Computational notebook: a 67-residue minibinder against the NadR/Ttd14 AAA domain-containing protein

The target is the NadR/Ttd14 AAA domain-containing protein from Gammaproteobacteria; the sequence used may be one domain of it.

Target sequence: MTLEERNRMSIVIISGGPGAGKTTLLNALAERGYATYPEIPRQLIEQESLKQDGILPWHDLLAFAELCYDAMLVQKQSAQSASMAFLDRAIPDICAYLLGAELAVPAKYWSASSGYHPQVLMCQPSAITYQQDEVRPYTLEEAVHIHHGLVKAYSGLGYQCIDVPMASIEQRVAFVLTALSVAG

Starting binder, the first reference: MKFLNFRSKFAYLAMLAFALDGDPELFFELAGAARTMSDEEFFEEAHEVLNDRFDPEYRERRRRERQ

Here is the predicted structure of the unmutated complex.
Amino acid sequence: MTLEERNRMSIVIISGGPGAGKTTLLNALAERGYATYPEIPRQLIEQESLKQDGILPWHDLLAFAELCYDAMLVQKQSAQSASMAFLDRAIPDICAYLLGAELAVPAKYWSASSGYHPQVLMCQPSAITYQQDEVRPYTLEEAVHIHHGLVKAYSGLGYQCIDVPMASIEQRVAFVLTALSVAG
Amino acid sequence: MKFLNFRSKFAYLAMLAFALDGDPELFFELAGAARTMSDEEFFEEAHEVLNDRFDPEYRERRRRERQ
């Protein structure tokens, strides 16, 4: 196995239900010098909002998902140039969300869901993540439901879902790097 | 309204969670609204809230339309 082939297997997905501290973890990894890639939907909303006829989720959510798919394909290719890269969601996330919305998943999305690191990091939603005075219990339950849909989709694709513990950001980073055998 | 790709407000909201991952407070606000509104009311509310939040010219166009 060449170093280049091994590097393709080092594209690590970070996923999890909404509000699960995923961005904080990614920022901490970036501060430590790891290659990280930002959330595609936010970038596209910002770019498309500046266009007169932009494709936005509240105008055409399925067309917006297709834009995200296209951007994630490019991101996957770009990430192959790093020795290890961390992605803020990936193509399998689109599949999971479409399934949760009771919509058909295009075959090409399933086909493109391979080729990432076999272990995916799952940030679990919790009351700590939502700040206690602002979060009501039923909104947490919705985040947990979405989280379970993500775990089901990734597991069904053959990925090993690694739960990132509820801990300080330093402990979460250490856990991630140990689980992936990077510090060894 | 033009949200006919989805069979209900909840199916739309489930997929919208993907798009709003970077703004979880906004997603949870809309999830709360969906529990109390009809499908038609929710789609209009979501359109207004999301455009007001993300379209820098939206408020300007709405202001002109009201004059």
């Amino acid at each position: 196995m060449t170093l280049e082939e091994r590097n393709r297997m080092s594209i690590v997905i970070i996923s999890g239900g909404p509000g699960a501290g995923k961005t904080t973890l990614l920022n901490a990894l970036a501060e430590r010098g790891y290659a990280t890639y930002p959330e595609i939907p936010r970038q596209l909303i910002e770019q498309e909002s500046l266009k007169q006829d932009g494709i936005l989720p509240w105008h055409d959510l399925l067309a917006f998902a297709e834009l995200c798919y296209d951007a994630m394909l490019v991101q996957k290719q770009s990430a192959q140039s790093a020795s290890m890269a961390f992605l803020d969601r990936a193509i399998p996330d689109i599949c999971a969300y479409l399934l949760g919305a009771e919509l058909a998943v295009p075959a090409k999305y399933w086909s493109a869901s391979s080729g990432y690191h076999p272990q995916v990091l799952m940030c679990q939603p919790s009351a700590i993540t939502y700040q206690q005075d602002e979060v009501r219990p039923y909104t947490l339950e919705e985040a947990v439901h979405i989280h379970h849909g993500l775990v089901k989709a990734y597991s069904g694709l053959g990925y090993q879902c690694i739960d990132v513990p509820m801990a300080s950001i330093e402990q979460r980073v250490a856990f991630v790097l140990t689980a992936l055998s990077v510090a060894g | 309204m033009k949200f006919l790709n989805f069979r209900s407000k909840f199916a739309y909201l489930a997929m919208l969670a993907f798009a709003l991952d970077g703004d979880p407070e906004l997603f949870f606000e809309l999830a709360g609204a969906a529990r109390t509104m009809s499908d038609e009311e929710f789609f209009e509310e979501a359109h207004e809230v999301l455009n007001d939040r993300f379209d820098p010219e939206y408020r300007e166009r709405r202001r002109r339309e009201r004059q």

Every structure and every effect on binding below is computed, a reasonable guess from a structure prediction model and not a laboratory measurement.

Trial 1. Two mutations go into the starting binder together: phenylalanine 3 to leucine, in the N-terminal loop, and phenylalanine 27 to glutamate, in helix 2. In the reference, the binder's Phe3 lies against the target's Trp58, and its Phe27 against the target's Pro18 and Ile146. Phenylalanine 3 to leucine with phenylalanine 27 to glutamate, and predicted binding to the target: downward. The reference stays as it was. The model places neither new side chain reliably, so no new contacts can be read. A likely reason is that glutamate brings charge to a nonpolar patch, but the pair is not separated here.

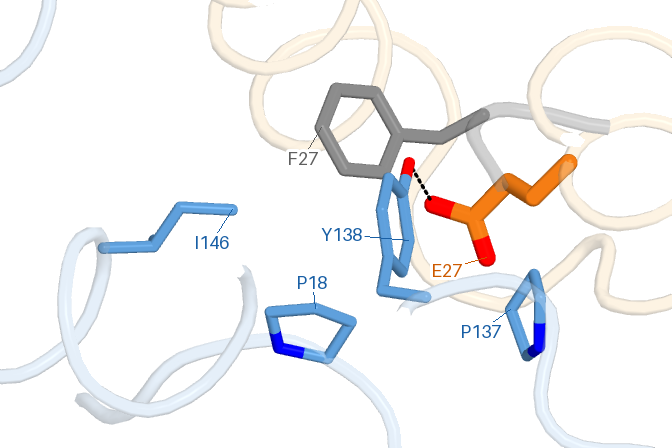
Close-up of phenylalanine 27 to glutamate near the target's Pro18, Pro137, Tyr138 and Ile146, with the old side chain gray, the new one orange and the target blue. Only one of the repeated predictions is pictured each time, with dashes for its possible hydrogen bonds; the text counts only contacts that most of the models share.

Trial 2. The mutations are alanine 14 to serine, in helix 1, and glycine 32 to glutamate, in helix 2. Ala14 sits on the target's Gly100, while Gly32 only grazes Tyr138. The pair appears beneficial to predicted binding, by a plain margin, and both mutations carry forward into a new reference. Ser14 still sits on Gly100, Glu32 makes slight contact with the target's Thr139, and the binder's Ser8 gains a hydrogen bond to the target's Glu102. Serine is small enough to keep the close fit at Gly100, but the gain cannot be assigned to either mutation.

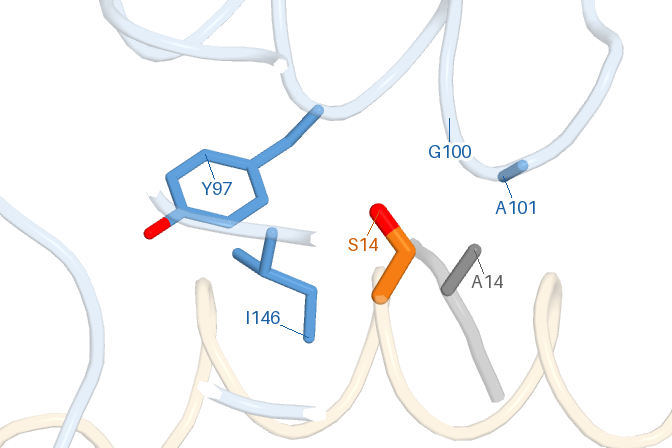
Close-up of alanine 14 to serine, with the target's Tyr97, Gly100, Ala101 and Ile146.

Trial 3. Lysine 2 to tyrosine, in the N-terminal loop, is paired with serine 14 to leucine, in helix 1. Lys2 lightly touches the target's Trp58 and His59; Ser14 rests on Gly100. This double variant is predicted to bind the target less tightly than the reference, which is kept. Tyr2 finds no lasting contact. Leu14 reaches Tyr97, Gly100 and Ile146, but the whole binder shifts, and its Met1, Phe3 and Leu4 lose their contacts with the target's His59 and Trp58. Leucine's extra bulk beside Gly100 may drive the shift, though Tyr2 could contribute.

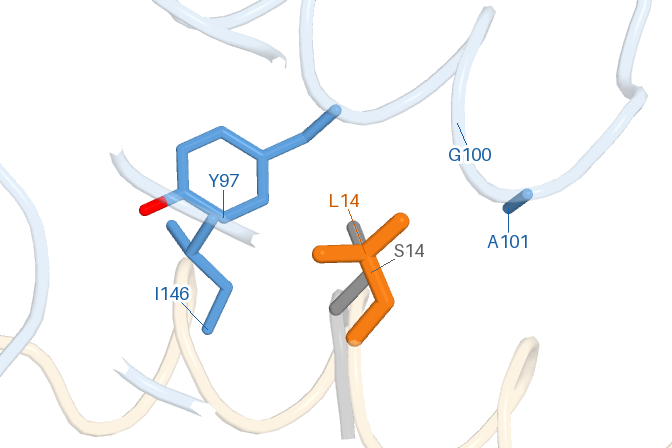
Close-up of serine 14 to leucine, with the target's Tyr97, Gly100, Ala101 and Ile146.

Trial 4. Lysine 2 to methionine is paired with glutamate 32 to aspartate. Lys2 has its light contact with the target's Trp58 and His59, and Glu32 its slight one with Thr139. Together, compared with the reference, the mutations are predicted to reduce affinity for the target, and by a large margin. The reference stands. Met2 has no stable partner, while Asp32 now lies against the target's Tyr138. The binder's Met1 leaves His59, and Leu4 loses its backbone hydrogen bond with Trp58 and its contact with Asp60. These losses fit the direction, but the contacts do not explain so large a drop or show which mutation causes it.

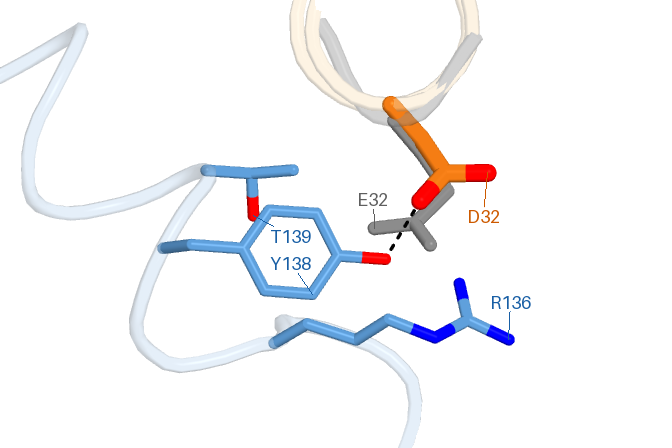
Close-up of glutamate 32 to aspartate, with the target's Arg136, Tyr138 and Thr139.

Trial 5. A single mutation, alanine 19 to glycine, falls near the end of helix 1, where Ala19 rests on the target's Pro57. The modelled interface for alanine 19 to glycine is likely much worse than that of the reference, which does not change. Gly19 only brushes the target's Arg42 and Ile45. Elsewhere, the binder's Leu4 loses its backbone hydrogen bond with Trp58, and Phe28 comes off Pro18. Glycine has no side chain to cover Pro57, which probably accounts for part of the loss.

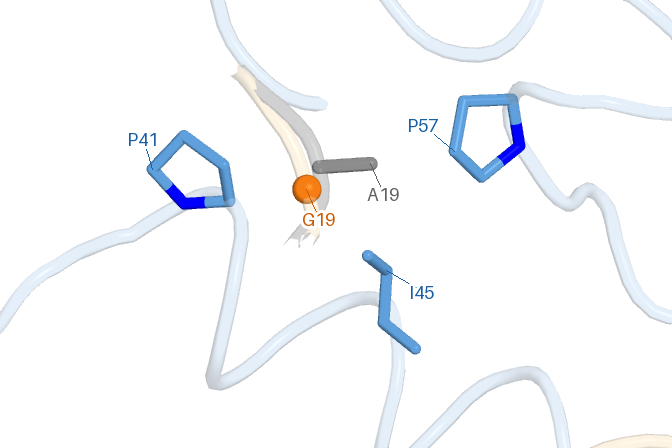
Close-up of alanine 19 to glycine, with the target's Pro41, Ile45 and Pro57.

Trial 6. The mutation is leucine 13 to glutamine, in helix 1, where Leu13 packs against the target's Glu142. Leucine 13 to glutamine and predicted binding to the target: downward, plainly. The reference is retained. Gln13 makes only light contact with Glu142 and Ile146, and the binder's Phe27 loses Glu142 and Ala143. Phe18 gains Ala65 and Ala19 gains Trp58, without making up the difference. Glutamine's polarity probably suits this packed position less well than leucine's greasy side chain.

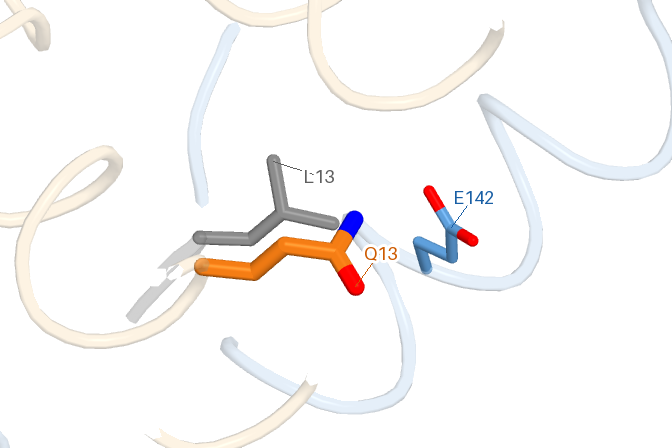
Close-up of leucine 13 to glutamine, with the target's Glu142.

Trial 7. The same position is tried with a large aromatic: leucine 13 to tryptophan, starting again from Leu13 against the target's Glu142. The mutation appears strongly detrimental to predicted binding, and the reference stays. Trp13 keeps the contact with Glu142, and the binder's Tyr12 and Met15 pick up Leu61, Tyr97 and Leu98. In exchange, Met1, Phe3 and Leu4 lose their contacts with His59 and Trp58. Tryptophan's size is the likely problem, since it holds its own contact while others are lost.

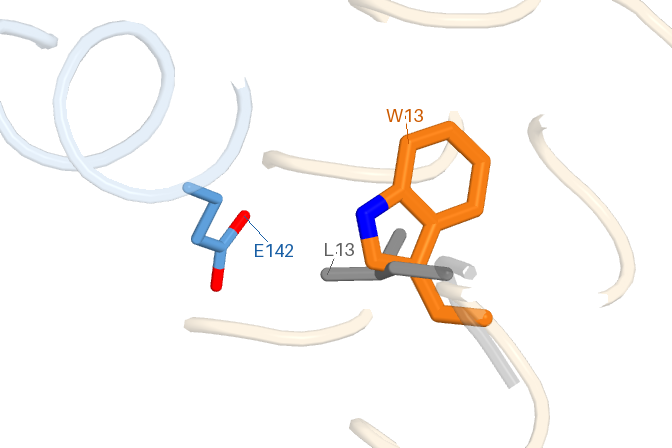
Close-up of leucine 13 to tryptophan, with the target's Glu142.

Trial 8. Phenylalanine 10 to arginine changes the start of helix 1, where Phe10 packs on the target's Glu142, His145 and Ile146. The arginine 10 variant is predicted to bind the target more tightly than the reference, by a plain margin, and becomes the new reference. Arg10 forms a salt bridge with Glu142 and stays against His145. The binder's Phe6 gains Leu61, Phe18 gains Ala65 and Asp21 packs on Arg89, although the N-terminal loop gives up contacts with His59 and Trp58. The likely reason is charge: arginine is positive, and the target is acidic here.

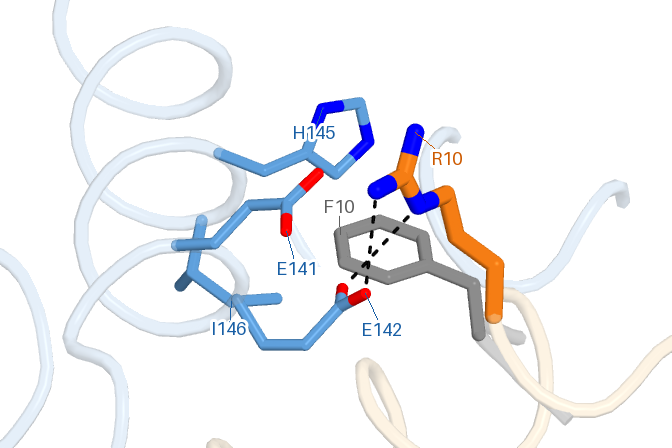
Close-up of phenylalanine 10 to arginine, with the target's Glu141, Glu142, His145 and Ile146.

Trial 9. Arginine 7 to lysine is a conservative mutation in the N-terminal loop, where Arg7 only skims the target's Glu102. Compared with the reference, it is predicted to preserve affinity for the target, and the reference is left alone. Lys7 makes the same faint contact. Both side chains are positively charged, so little is expected to change.

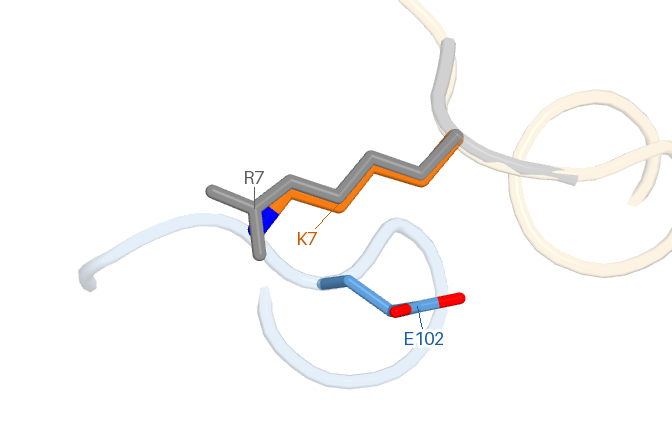
Close-up of arginine 7 to lysine, with the target's Glu102.

Trial 10. Phenylalanine 28 to isoleucine, in helix 2, comes with asparagine 51 to phenylalanine, in helix 3. Phe28 packs on the target's Pro18, Gly19, Tyr130, Tyr138, Leu140 and Ala143; Asn51 hydrogen-bonds to Trp58 and His59. The modelled interface of the double variant is likely far worse than that of the reference, which is kept. Ile28 retains Tyr130 and adds Thr139 but loses the rest, and Phe51 packs on Trp58 and His59. Isoleucine is probably too small to fill the space of the ring, though Phe51 may also do harm.

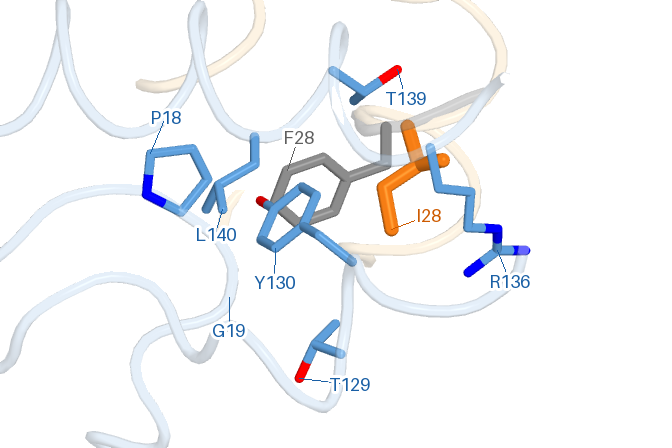
Close-up of phenylalanine 28 to isoleucine, with the target's Pro18, Gly19, Thr129, Tyr130, Arg136, Thr139 and Leu140.

Trial 11. Alanine 11 to glutamate is in helix 1, where Ala11 packs on the target's Ala101 and Glu102. Alanine 11 to glutamate and predicted binding to the target: downward, by a plain margin. The reference holds. Glu11 still touches Ala101 but not Glu102, and the binder's Ser8 loses its hydrogen bond to Glu102. Placing a second negative charge near Glu102 is the probable cause.

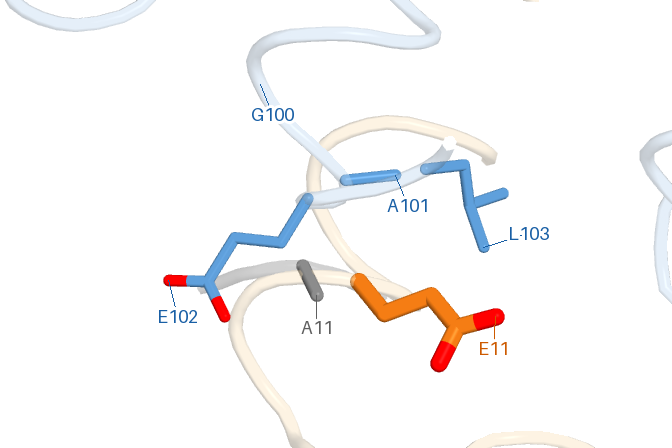
Close-up of alanine 11 to glutamate, with the target's Gly100, Ala101, Glu102 and Leu103.

Trial 12. Serine 8 to lysine, in the N-terminal loop, joins aspartate 21 to tyrosine, in the loop after helix 1. Ser8 hydrogen-bonds to the target's Glu102. Asp21 forms salt bridges with Lys22 and Arg89, though the target's acidic Glu39 and Asp88 are also close. The pair appears detrimental to predicted binding, and the reference remains. Lys8 forms a salt bridge with Glu102, and the N-terminal loop regains Trp58 and His59, but Tyr21 only packs on Arg89. Losing the negative charge beside Lys22 and Arg89 may outweigh the gains, although the mutations are not separated.

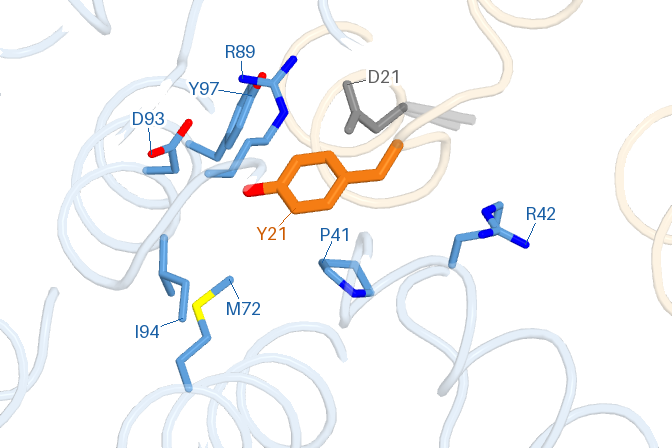
Close-up of aspartate 21 to tyrosine, with the target's Pro41, Arg42, Met72, Arg89, Asp93, Ile94 and Tyr97.

Trial 13. Serine 8 to lysine returns, now with glutamate 29 to tryptophan in helix 2. Ser8 has its hydrogen bond to the target's Glu102, and Glu29 packs on Tyr138. This variant is predicted to bind the target far less tightly than the reference, which is unchanged. Neither Lys8 nor Trp29 settles against the target, and the binder shifts. Its Arg7 gains a salt bridge with Glu102, but Phe6 loses Leu61 and Leu13 loses Glu142. Tryptophan's bulk may force the shift, but Lys8 cannot be excluded.

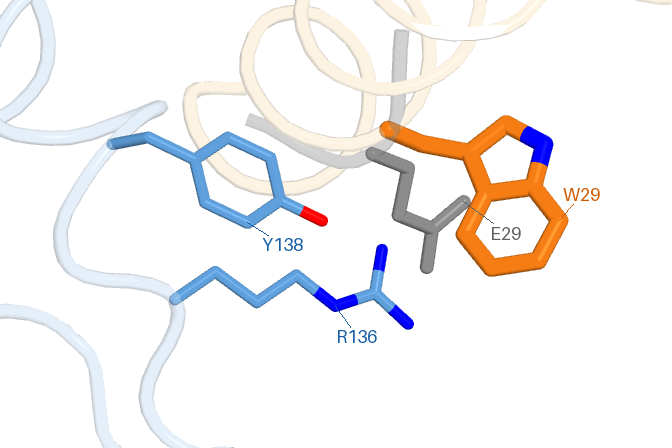
Close-up of glutamate 29 to tryptophan, with the target's Arg136 and Tyr138.

Trial 14. Leucine 50 to isoleucine is in helix 3, where Leu50 packs on the target's Trp58. Compared with the reference, the mutation is predicted to enhance affinity for the target, plainly, and it carries forward as the new reference. Ile50 packs on Trp58 just as Leu50 does. The visible difference is in the binder's N-terminal loop: Phe3 now packs on Trp58, and Leu4 gains a backbone hydrogen bond with Trp58 and contact with His59. The two side chains are equal in size and both greasy, so a subtle difference in shape is the likeliest reason.

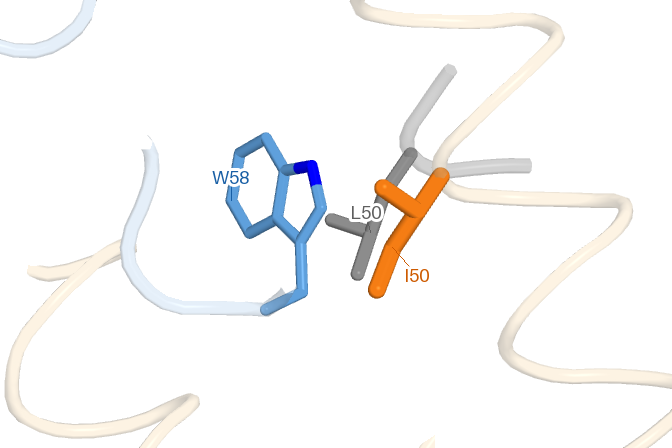
Close-up of leucine 50 to isoleucine, with the target's Trp58.

Trial 15. Arginine 7 to lysine is repeated in the new reference, where Arg7 now packs on the target's Glu102 and forms a salt bridge with it. The modelled interface is likely equal to that of the reference, which is kept. Lys7 still packs on Glu102, without a salt bridge being seen. The positive charge remains, which probably explains the small effect.

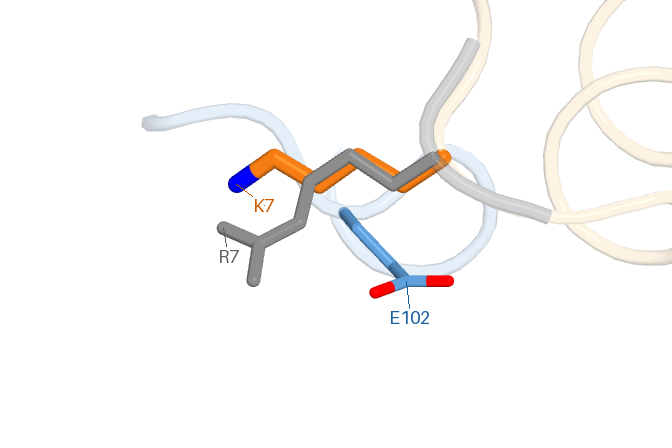
Close-up of arginine 7 to lysine in the later reference, with the target's Glu102.

Trial 16. Asparagine 51 to serine is in helix 3, where Asn51 now has no lasting contact with the target. Asparagine 51 to serine and predicted binding to the target: no change. The reference stays. Ser51 makes no lasting contact either, in keeping with the result.

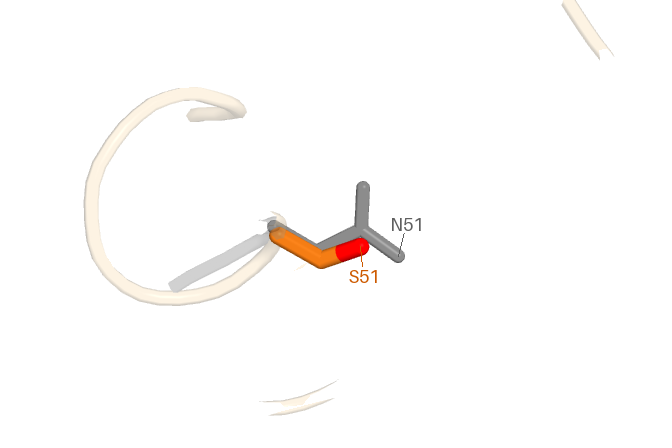
Close-up of asparagine 51 to serine, with no target residue close enough to be drawn.

Trial 17. Glycine 22 to serine, in the loop after helix 1, is paired with isoleucine 50 back to leucine. Gly22 lightly touches the target's Glu39 and Arg42, and Ile50 packs on Trp58. The pair appears detrimental to predicted binding, by a plain margin, and the reference is kept. Ser22 hydrogen-bonds to Glu39 and packs on Arg42, and Leu50 stays on Trp58. However, Phe3 and Leu4 lose the same Trp58 and His59 contacts that arrived with Ile50. That reversal points to position 50, though Ser22 may contribute.

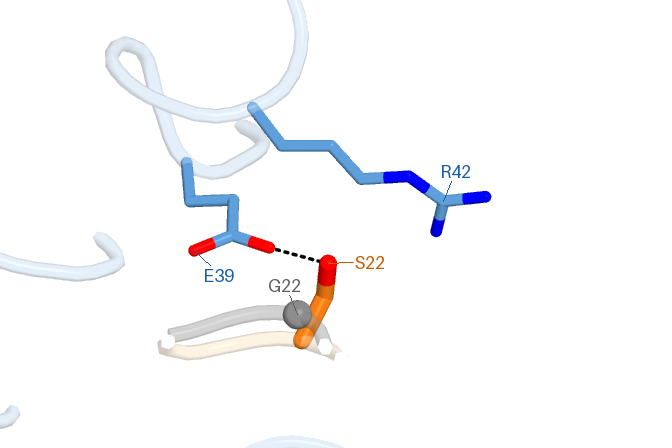
Close-up of glycine 22 to serine, with the target's Glu39 and Arg42.

The best design overall is the reference from trial 14. It differs from the starting binder by Arg10, Ser14, Glu32 and Ile50, and its predicted binding is far better than the start's.

Final binder: MKFLNFRSKRAYLSMLAFALDGDPELFFELAEAARTMSDEEFFEEAHEVINDRFDPEYRERRRRERQ

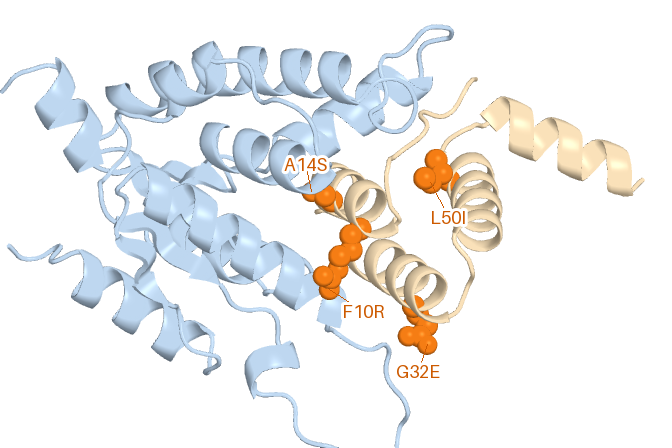
The whole final complex, with the target pale blue, the binder pale orange and the side chains that differ from the start shown as orange spheres.

What this target wants from a binder, as far as the predictions go, is a greasy core with charge placed at its edges. Phe18 fills the pocket lined by the target's Pro41, Phe64, Cys68, Ile94 and Tyr97, and Phe27 and Phe28 cover Pro18 and Ala143. The predictions favor keeping aromatics at 27 and 28, although both replacements were tested only in pairs. Position 13 favors leucine over either glutamine or tryptophan. Helix 1 needs small residues where it runs close to the target: alanine at 11 and 19, and serine at 14, where it hydrogen-bonds to the backbone of Tyr97. Leucine at 14 fares worse, but only alongside a second mutation.

Charge should answer charge. Arginine at 10 suits the acidic Glu141 and Glu142, either arginine or lysine serves at 7 beside Glu102, and a glutamate at 11 is best avoided. Asp21 faces Lys22 and Arg89 and is probably worth keeping. At 50, isoleucine is favored over leucine, apparently because it helps the N-terminal loop hold Trp58. The value of Glu32 remains uncertain, since it was never tested alone.